# Shaping a nanobody against an Anatolevirus minor tail protein

Our target is a minor tail protein from Anatolevirus, possibly just one domain of it: MTISAKPAIIFADIVLSVGRETRIGFRLFDRERTPIDVSGARASITVTDRHKALLLTAEGVAQDNTVMFFLESPQTVPDVGEYVATIDQNPFNQPRVAQGLVRFDRTATR

Our starting binder is this nanobody: EVQLQASGGGLVQPGGSLRLSCAASGIDFGTMDVSWYRQAPGKQREVVATITSGGSISYQDSVEGRFTISRDMAKNTVYLQMNSLKPEDTAVYFCNAEYGYGSGVLYWGQGTQVTVSS

In silico complex, binder last:
């Protein structure tokens, strides 16, 4: 197992580009603000509307103290959703590492 | 649309110079810490230089004195001036942006290839 400490949960809102890929990451620390090495861990994120209907899910890439996600938003989404990101050490220990609201940005310059 | 795009890479001889640009849309670099990262084939990504929202600058030891990070707030752009380039600087360079150190949320974009060889 590559994770030896429980990450402090990040509560933060994020922005996803509608119909596009957004590259977003979470930098993880324990409650004492020590970086947590999550290299090799499985990471996942789930995005829902405000009624818990699934909008997207993705697996992430974990390196050093960061998990990175490549999130491709569907074209049809509400203005605001919710997300939860987790790290998976085994089927019985999948702590949350981040959660919050998702704002779906429809303003495109292309 | 939230986008970060690094540009300015290329092929250069040892001892040469390049200037990289990281331009952002959909986010404001003025309130964020911006870092340049690089990743060589088969190696892990590493931080090269950081400029904080407050203006503090730091460098990886191997590039200090050769690389200079700077920010143009009016253009929402961060630069990396790379001088005295060495073959070991060969990598894909990209930037990311984070709301203050320790905030936990960051955005990152596509990179630009820098190749230093004879």
């Amino acid at each position: 197992m590559t994770i030896s400490a429980k990450p402090a949960i990040i509560f933060a809102d994020i922005v996803l580009s509608v119909g596009r890929e957004t590259r977003i990451g979470f930098r993880l620390f324990d409650r004492e603000r020590t970086p947590i090495d999550v290299s090799g861990a499985r990471a996942s994120i789930t995005v829902t509307d405000r009624h818990k209907a699934l909008l997207l899910t993705a697996e992430g890439v974990a390196q050093d103290n960061t998990v990175m996600f490549f999130l491709e938003s569907p074209q049809t989404v509400p203005d605001v959703g919710e997300y939860v990101a987790t790290i998976d050490q085994n089927p019985f220990n999948q702590p949350r590492v981040a959660q919050g609201l998702v704002r779906f940005d429809r303003t495109a310059t292309r | 649309e939230v986008q970060l795009q690094a540009s300015g890479g290329g092929l250069v001889q040892p001892g040469g110079s390049l200037r990289l640009s990281c331009a952002a849309s959909g986010i404001d670099f003025g309130t964020m810490d911006v870092s340049w990262y690089r990743q060589a084939p088969g190696k892990q990504r590493e931080v090269v230089a950081t400029i904080t929202s407050g203006g503090s600058i730091s460098y990886q030891d191997s590039v200090e004195g050769r690389f200079t990070i700077s920010r143009d707030m009016a253009k929402n752009t961060v630069y990396l001036q790379m001088n005295s380039l060495k073959p070991e600087d060969t990598a894909v360079y990209f930037c990311n942006a984070e709301y203050g150190y320790g905030s936990g949320v960051l955005y990152w974009g596509q990179g630009t290839q820098v190749t230093v060889s004879s």

We number residues sequentially along each chain, without an antibody numbering scheme. The structures and binding effects we discuss are all computed, and it would take experiments to confirm them.

Let's look at the site. The end of the binder's CDR3 and the framework after it run alongside the target strand from T22 to R27. Binder G104, L106 and W108 make backbone hydrogen bonds with target R27, G25 and R23, respectively, much as strands pair in a sheet. Nearby, the binder's N-terminus meets target V15, S17 and R20.

Each candidate makes one substitution in the working design, our best sequence so far, and is compared with it.

## 1. E98D

We begin in CDR3 with E98D, which is predicted to bind more weakly. Binder E98 lies against target R27 and forms a salt bridge with it. Aspartate keeps the charge but is one carbon shorter, so it may struggle to reach. The candidate has no reliable pose in which to check that, and we keep glutamate.

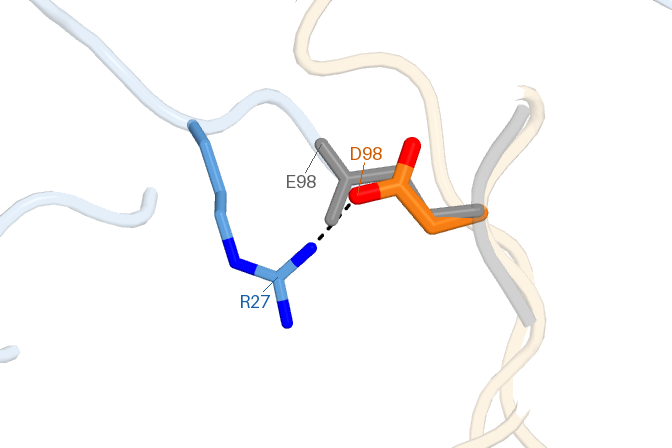
E98D beside target R27, with the old side chain gray, the new one orange and target residues blue. Dashes in these pictures mark polar contacts in a single prediction; only those that persist from model to model count as bonds in the text.

## 2. G104R

With G104R, also in CDR3, predicted affinity is lower. Binder G104 pairs its backbone with that of target R27. Arginine brings bulk and positive charge close to that target arginine, and either could disturb the pairing. This is inference, since the new pose is uncertain. Glycine stays.

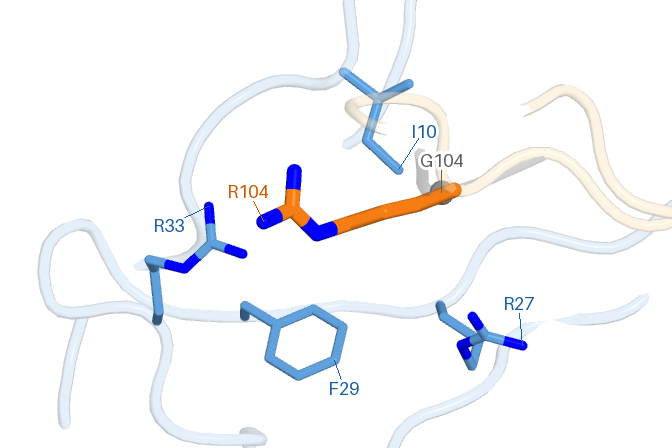
G104R with target I10, R27, F29 and R33.

## 3. Y101P

Y101P is predicted to be tolerated, with essentially no change. Neither tyrosine nor proline at this CDR3 position keeps a consistent contact with the target, which may explain why such a drastic swap matters so little. With nothing gained, we retain tyrosine.

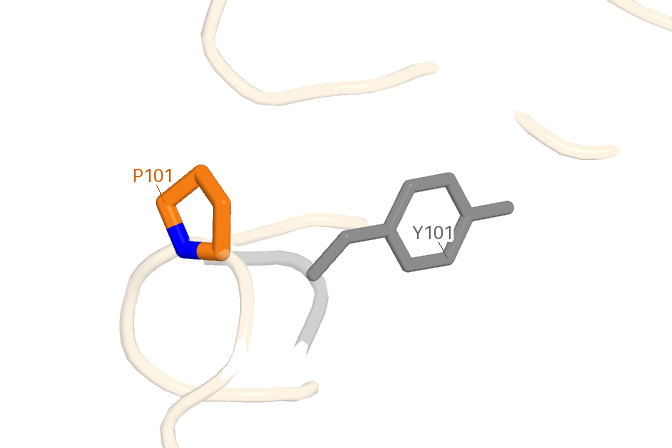
Y101P, with no target residue near enough to draw.

## 4. L106E

Further along CDR3, L106E is predicted to be damaging. Binder L106 pairs with the backbone of target G25, and its side chain rests against G25, R27 and M68. Glutamate might seem a partner for R27, but it probably puts a charge where nonpolar packing is needed. No dependable pose emerges, and leucine remains.

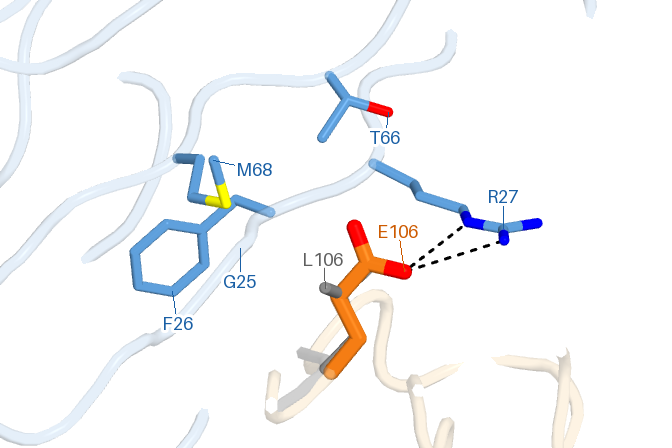
L106E with target G25, F26, R27, T66 and M68.

## 5. E98Q

The E98Q candidate is inferior by the score. Glutamine has the length of glutamate but lacks the charge for a salt bridge with target R27, and the complex cannot be modelled with confidence. Taken with E98D, this suggests that the binder needs both charge and reach here. We keep E98.

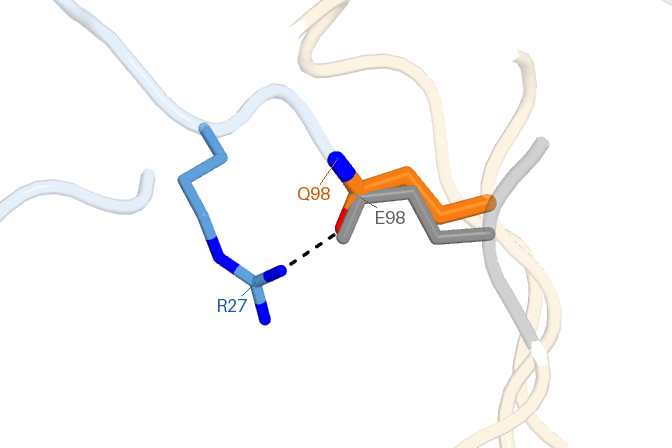
E98Q beside target R27.

## 6. G104P

Next comes G104P, and the binder is predicted to bind more weakly. Proline restricts the backbone and has no amide hydrogen to donate, so it could upset the pairing that glycine makes with target R27. The candidate's placement is unresolved, and we set it aside.

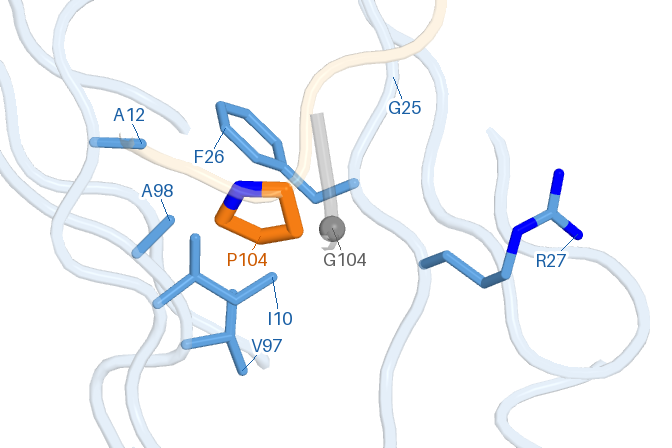
G104P laid onto the earlier design's pose, with target residues including G25, F26 and R27.

## 7. G104I

Predicted affinity is lower for G104I. Again, glycine's backbone bond to target R27 gives way to an uncertain pose. Charged, cyclic and branched side chains have now all fared worse, so the binder probably needs glycine's small size or backbone freedom here. The working design is unchanged.

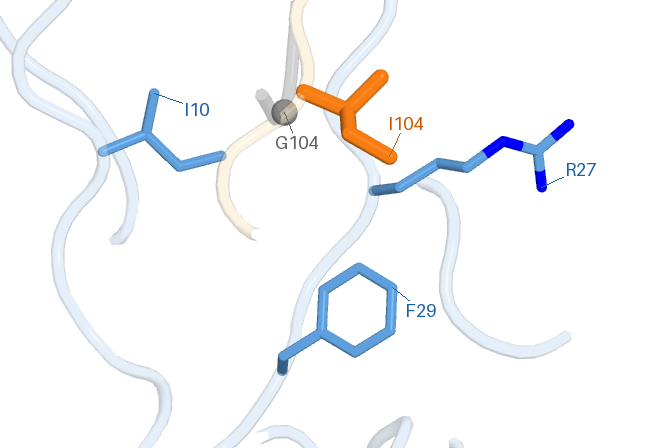
G104I with target I10, R27 and F29.

## 8. V105N

One residue along, V105N is predicted to be damaging. Binder V105 nestles against target I24 and F26, both hydrophobic. Asparagine trades a compact, branched shape for a polar amide that likely fits this patch poorly. We get no trustworthy pose, and we stay with valine.

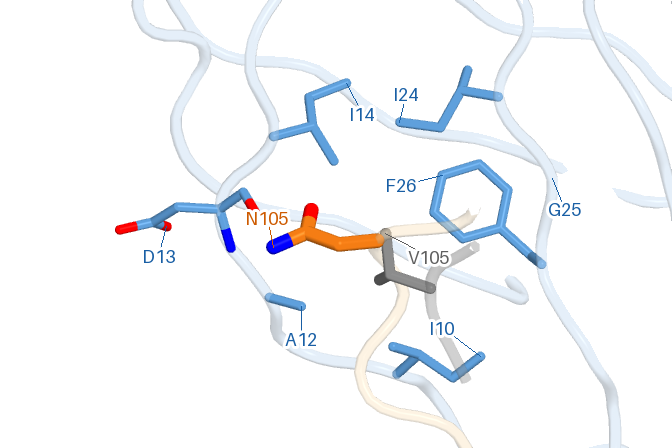
V105N laid onto the earlier design's pose, with target residues including I14, I24 and F26.

## 9. Y107R

At the end of CDR3, Y107R is inferior by the score. Binder Y107 lays its ring against target T22 and I24, while its hydroxyl hydrogen-bonds to the backbone of target V15. Arginine can donate hydrogen bonds, but its flexible, charged chain is probably a poor replacement for that ring. Its pose is in doubt, and tyrosine stays.

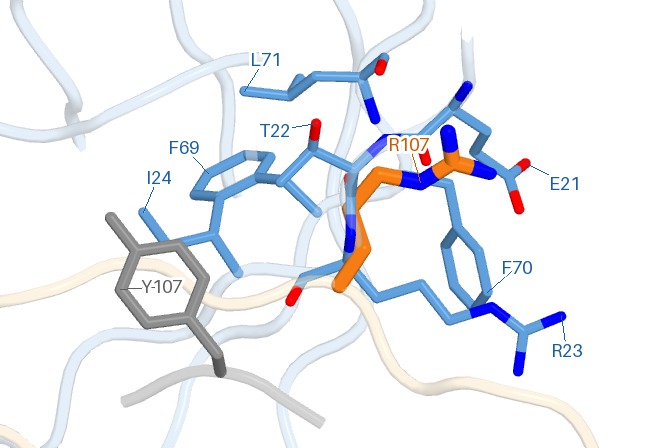
Y107R laid onto the earlier design's pose, with target residues including T22, R23 and I24.

## 10. V105F

The V105F candidate is predicted to bind more weakly. Phenylalanine is hydrophobic, like target I24 and F26, but much larger than the valine that touches them. It may crowd the paired strands, although no reliable pose shows this. We leave V105 in place.

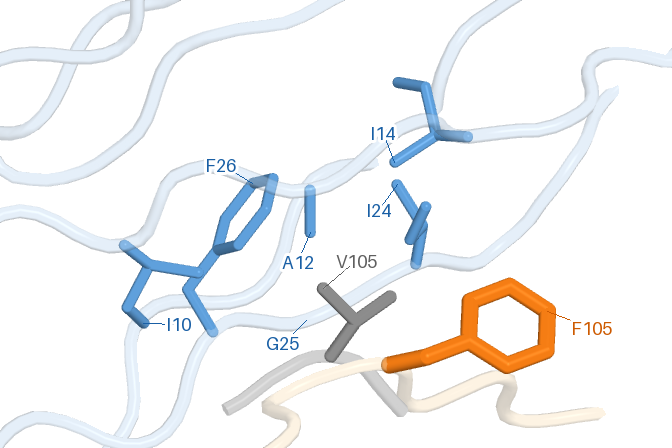
V105F laid onto the earlier design's pose, with target residues including I14, I24 and F26.

## 11. G26A

We move to CDR1, where G26A is predicted to be advantageous. The binder's glycine has no lasting target contact. Alanine sits against target D105, and its backbone hydrogen-bonds to target R103. Elsewhere, binder V2 gains contact with target T22, while binder R45 loses its backbone bond to target Q63.

The added methyl group may both supply packing and steady the loop. We carry A26 into the working design.

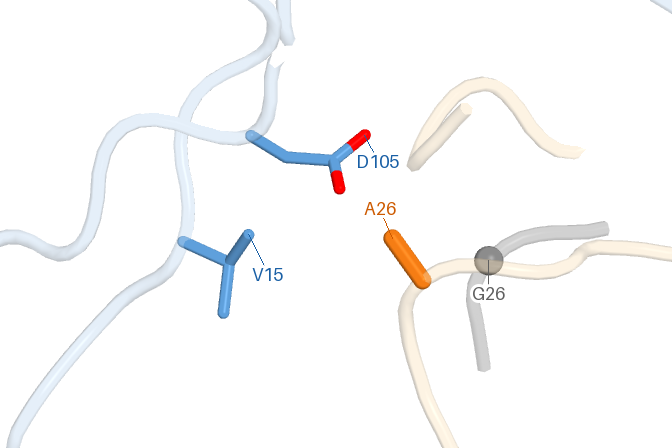
G26A with target V15 and D105.

## 12. V105Y

With V105Y, predicted affinity is much lower. Valine's fit against target I24 and F26 is replaced by a complex that cannot be placed with any certainty. As with phenylalanine, we can infer that an aromatic ring is too bulky here. We discard the substitution.

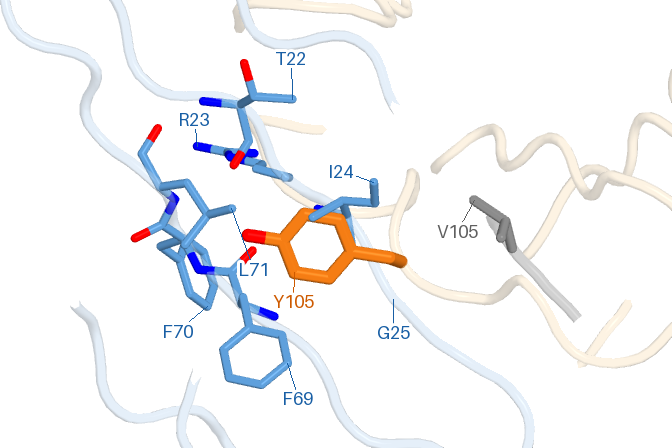
V105Y laid onto the earlier design's pose, with target residues including R23, I24 and G25.

## 13. Y107H

Y107H is predicted to bind far more weakly. Histidine keeps an aromatic ring, but a smaller, more polar one. It probably cannot cover target T22 and I24 and also reach the V15 backbone as tyrosine does. The pose is unreliable, and we hold on to Y107.

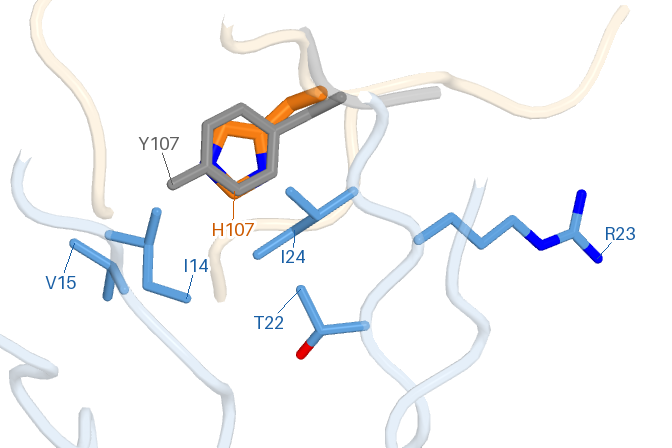
Y107H with target I14, V15, T22, R23 and I24.

## 14. Y107I

Y107I is far inferior by the score. Isoleucine is a reasonable chemical partner for target I24, but its side chain cannot hydrogen-bond to the target V15 backbone. Hydrophobicity alone seems insufficient, though we have no convincing pose to inspect. The working design keeps tyrosine.

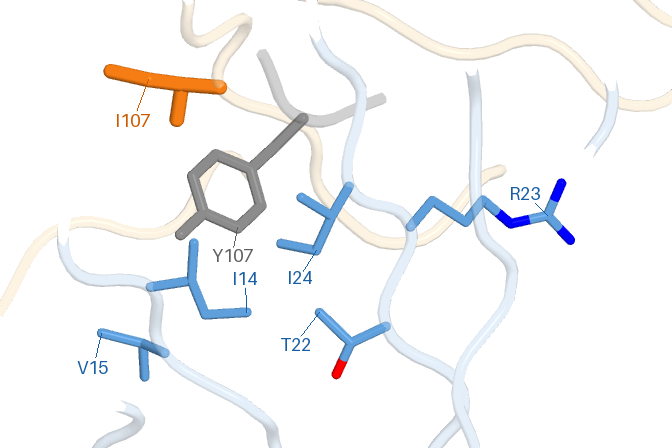
Y107I with target I14, V15, T22, R23 and I24.

## 15. L106F

L106F is predicted to bind much more tightly. In the working design, leucine touches target G25 and R27. Phenylalanine preserves those contacts and the backbone bond to G25, and it also reaches target F26, T66 and M68.

Because target G25 has no side chain, it plausibly leaves room for a flat ring to lie across the sheet. A preference for broad, nonpolar packing would also explain the result with glutamate. F106 joins A26 in the working design.

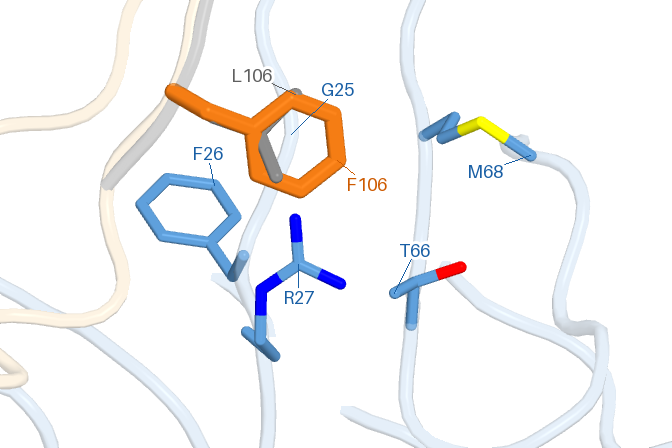
L106F with target G25, F26, R27, T66 and M68.

## 16. V105T

For V105T, predicted affinity is about the same. Threonine touches target I24 and F26 just as valine does. The two share a small shape that branches at the beta carbon, which asparagine, phenylalanine and tyrosine lack. Shape therefore seems to matter more here than being strictly nonpolar. There is no clear gain, so valine stays.

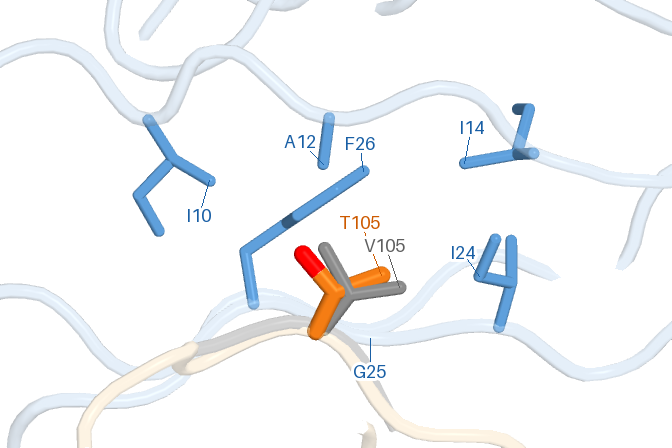
V105T with target residues including I14, I24 and F26.

## 17. Y107V

Y107V is predicted to be severely damaging, and here we can see what goes missing. Valine still touches target I24, but it loses the contact with T22 and the hydrogen bond to the V15 backbone. Together with the other replacements, this suggests that tyrosine's ring and hydroxyl work as a unit. We retain it.

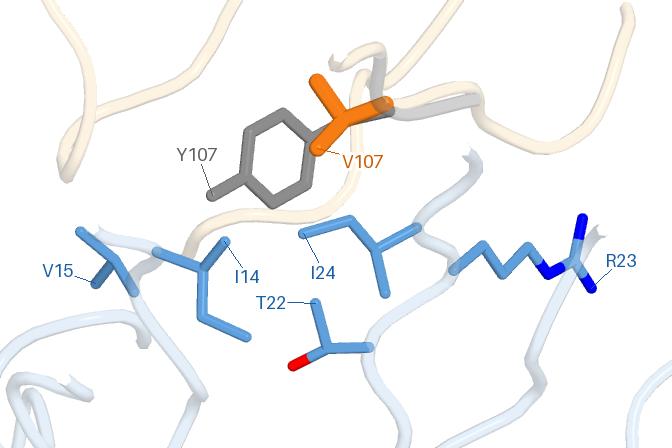
Y107V with target I14, V15, T22, R23 and I24.

## 18. I27G

Back in CDR1, I27G gives a much lower predicted affinity. Binder I27 only grazes target V15, and glycine makes no persistent contact. The wider losses are more telling: binder V2 gives up its backbone bond to target S17 and its contact with T22, and binder A26 loses its bond to target R103.

Isoleucine may therefore brace CDR1 and the N-terminus so that its neighbors can engage. We keep I27.

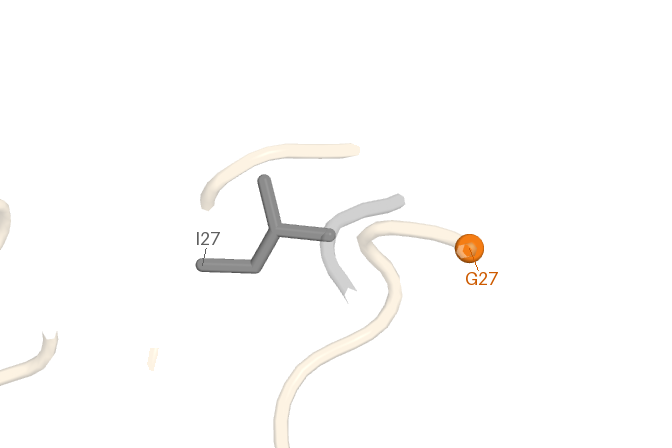
I27G, with the old binder laid onto the new pose and no target residue near enough to draw.

## 19. S103T

In CDR3, S103T is predicted to bind more tightly. Serine brushes target I10, and threonine lightly touches both I10 and A12. Binder Y99 also gains a hydrogen bond to the backbone of target D13. The direct contacts look too light to explain the gain by themselves, so the branched side chain may help by settling the loop. We carry T103 forward.

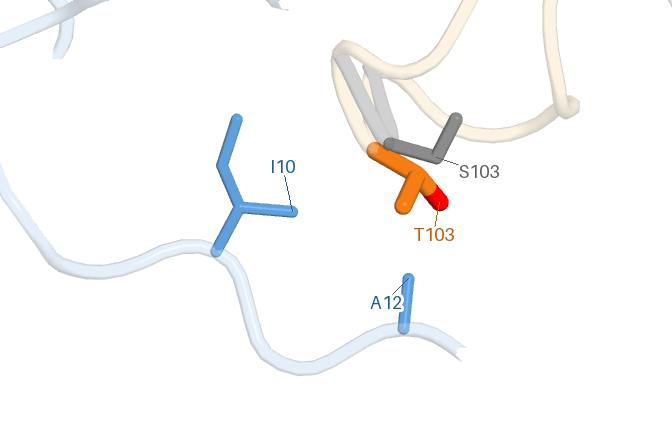
S103T with target I10 and A12.

## The resulting design

Our best design overall combines G26A, S103T and L106F: EVQLQASGGGLVQPGGSLRLSCAASAIDFGTMDVSWYRQAPGKQREVVATITSGGSISYQDSVEGRFTISRDMAKNTVYLQMNSLKPEDTAVYFCNAEYGYGTGVFYWGQGTQVTVSS

It is far superior to the starting nanobody by the score, and its interface is modelled with confidence. The strand pairing persists. In this model, binder G102 also makes a backbone hydrogen bond to target R33, and binder Q110 lies against target R23.

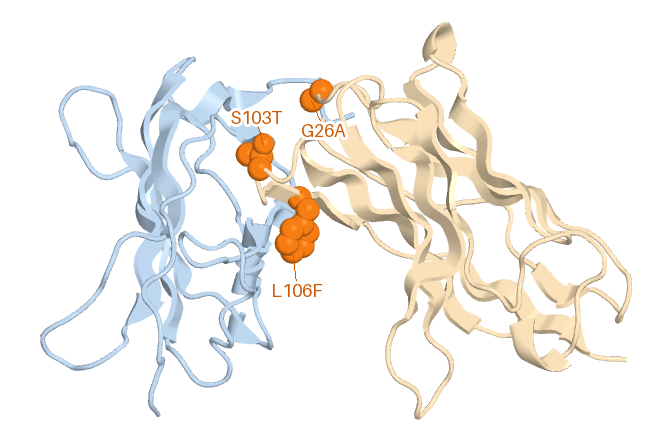
The whole final complex, with the target pale blue, the binder pale orange and the side chains that differ from the start as orange spheres.

## What this target wants from a binder

The predictions favor a binder that pairs its backbone with target R23, G25 and R27, through binder positions 108, 106 and 104, and fits each side chain to the surface beside it.

Along that strand, they favor glycine at binder 104 and a small, beta-branched valine or threonine at 105, against target I24 and F26. Position 106 does best with phenylalanine, spreading over target G25 toward T66 and M68. Position 107 favors tyrosine, whose ring meets target T22 and I24 and whose hydroxyl reaches the V15 backbone. Binder W108 lies against target R23, I24, M68 and F70, although we have no replacement to compare it with.

Around this core, the predictions favor glutamate at binder 98 for the salt bridge to target R27, and threonine at 103 near target I10 and A12. In CDR1 they favor alanine at 26, beside target R103 and D105, and isoleucine at 27 as a likely support.

They weigh against shortening or neutralizing binder E98, enlarging G104, placing an amide or aromatic ring at 105, putting a negative charge at 106, and replacing Y107. Even a light contact deserves care: binder position 101 accepts proline with little predicted effect, but removing the side chain at 27 carries a large predicted cost.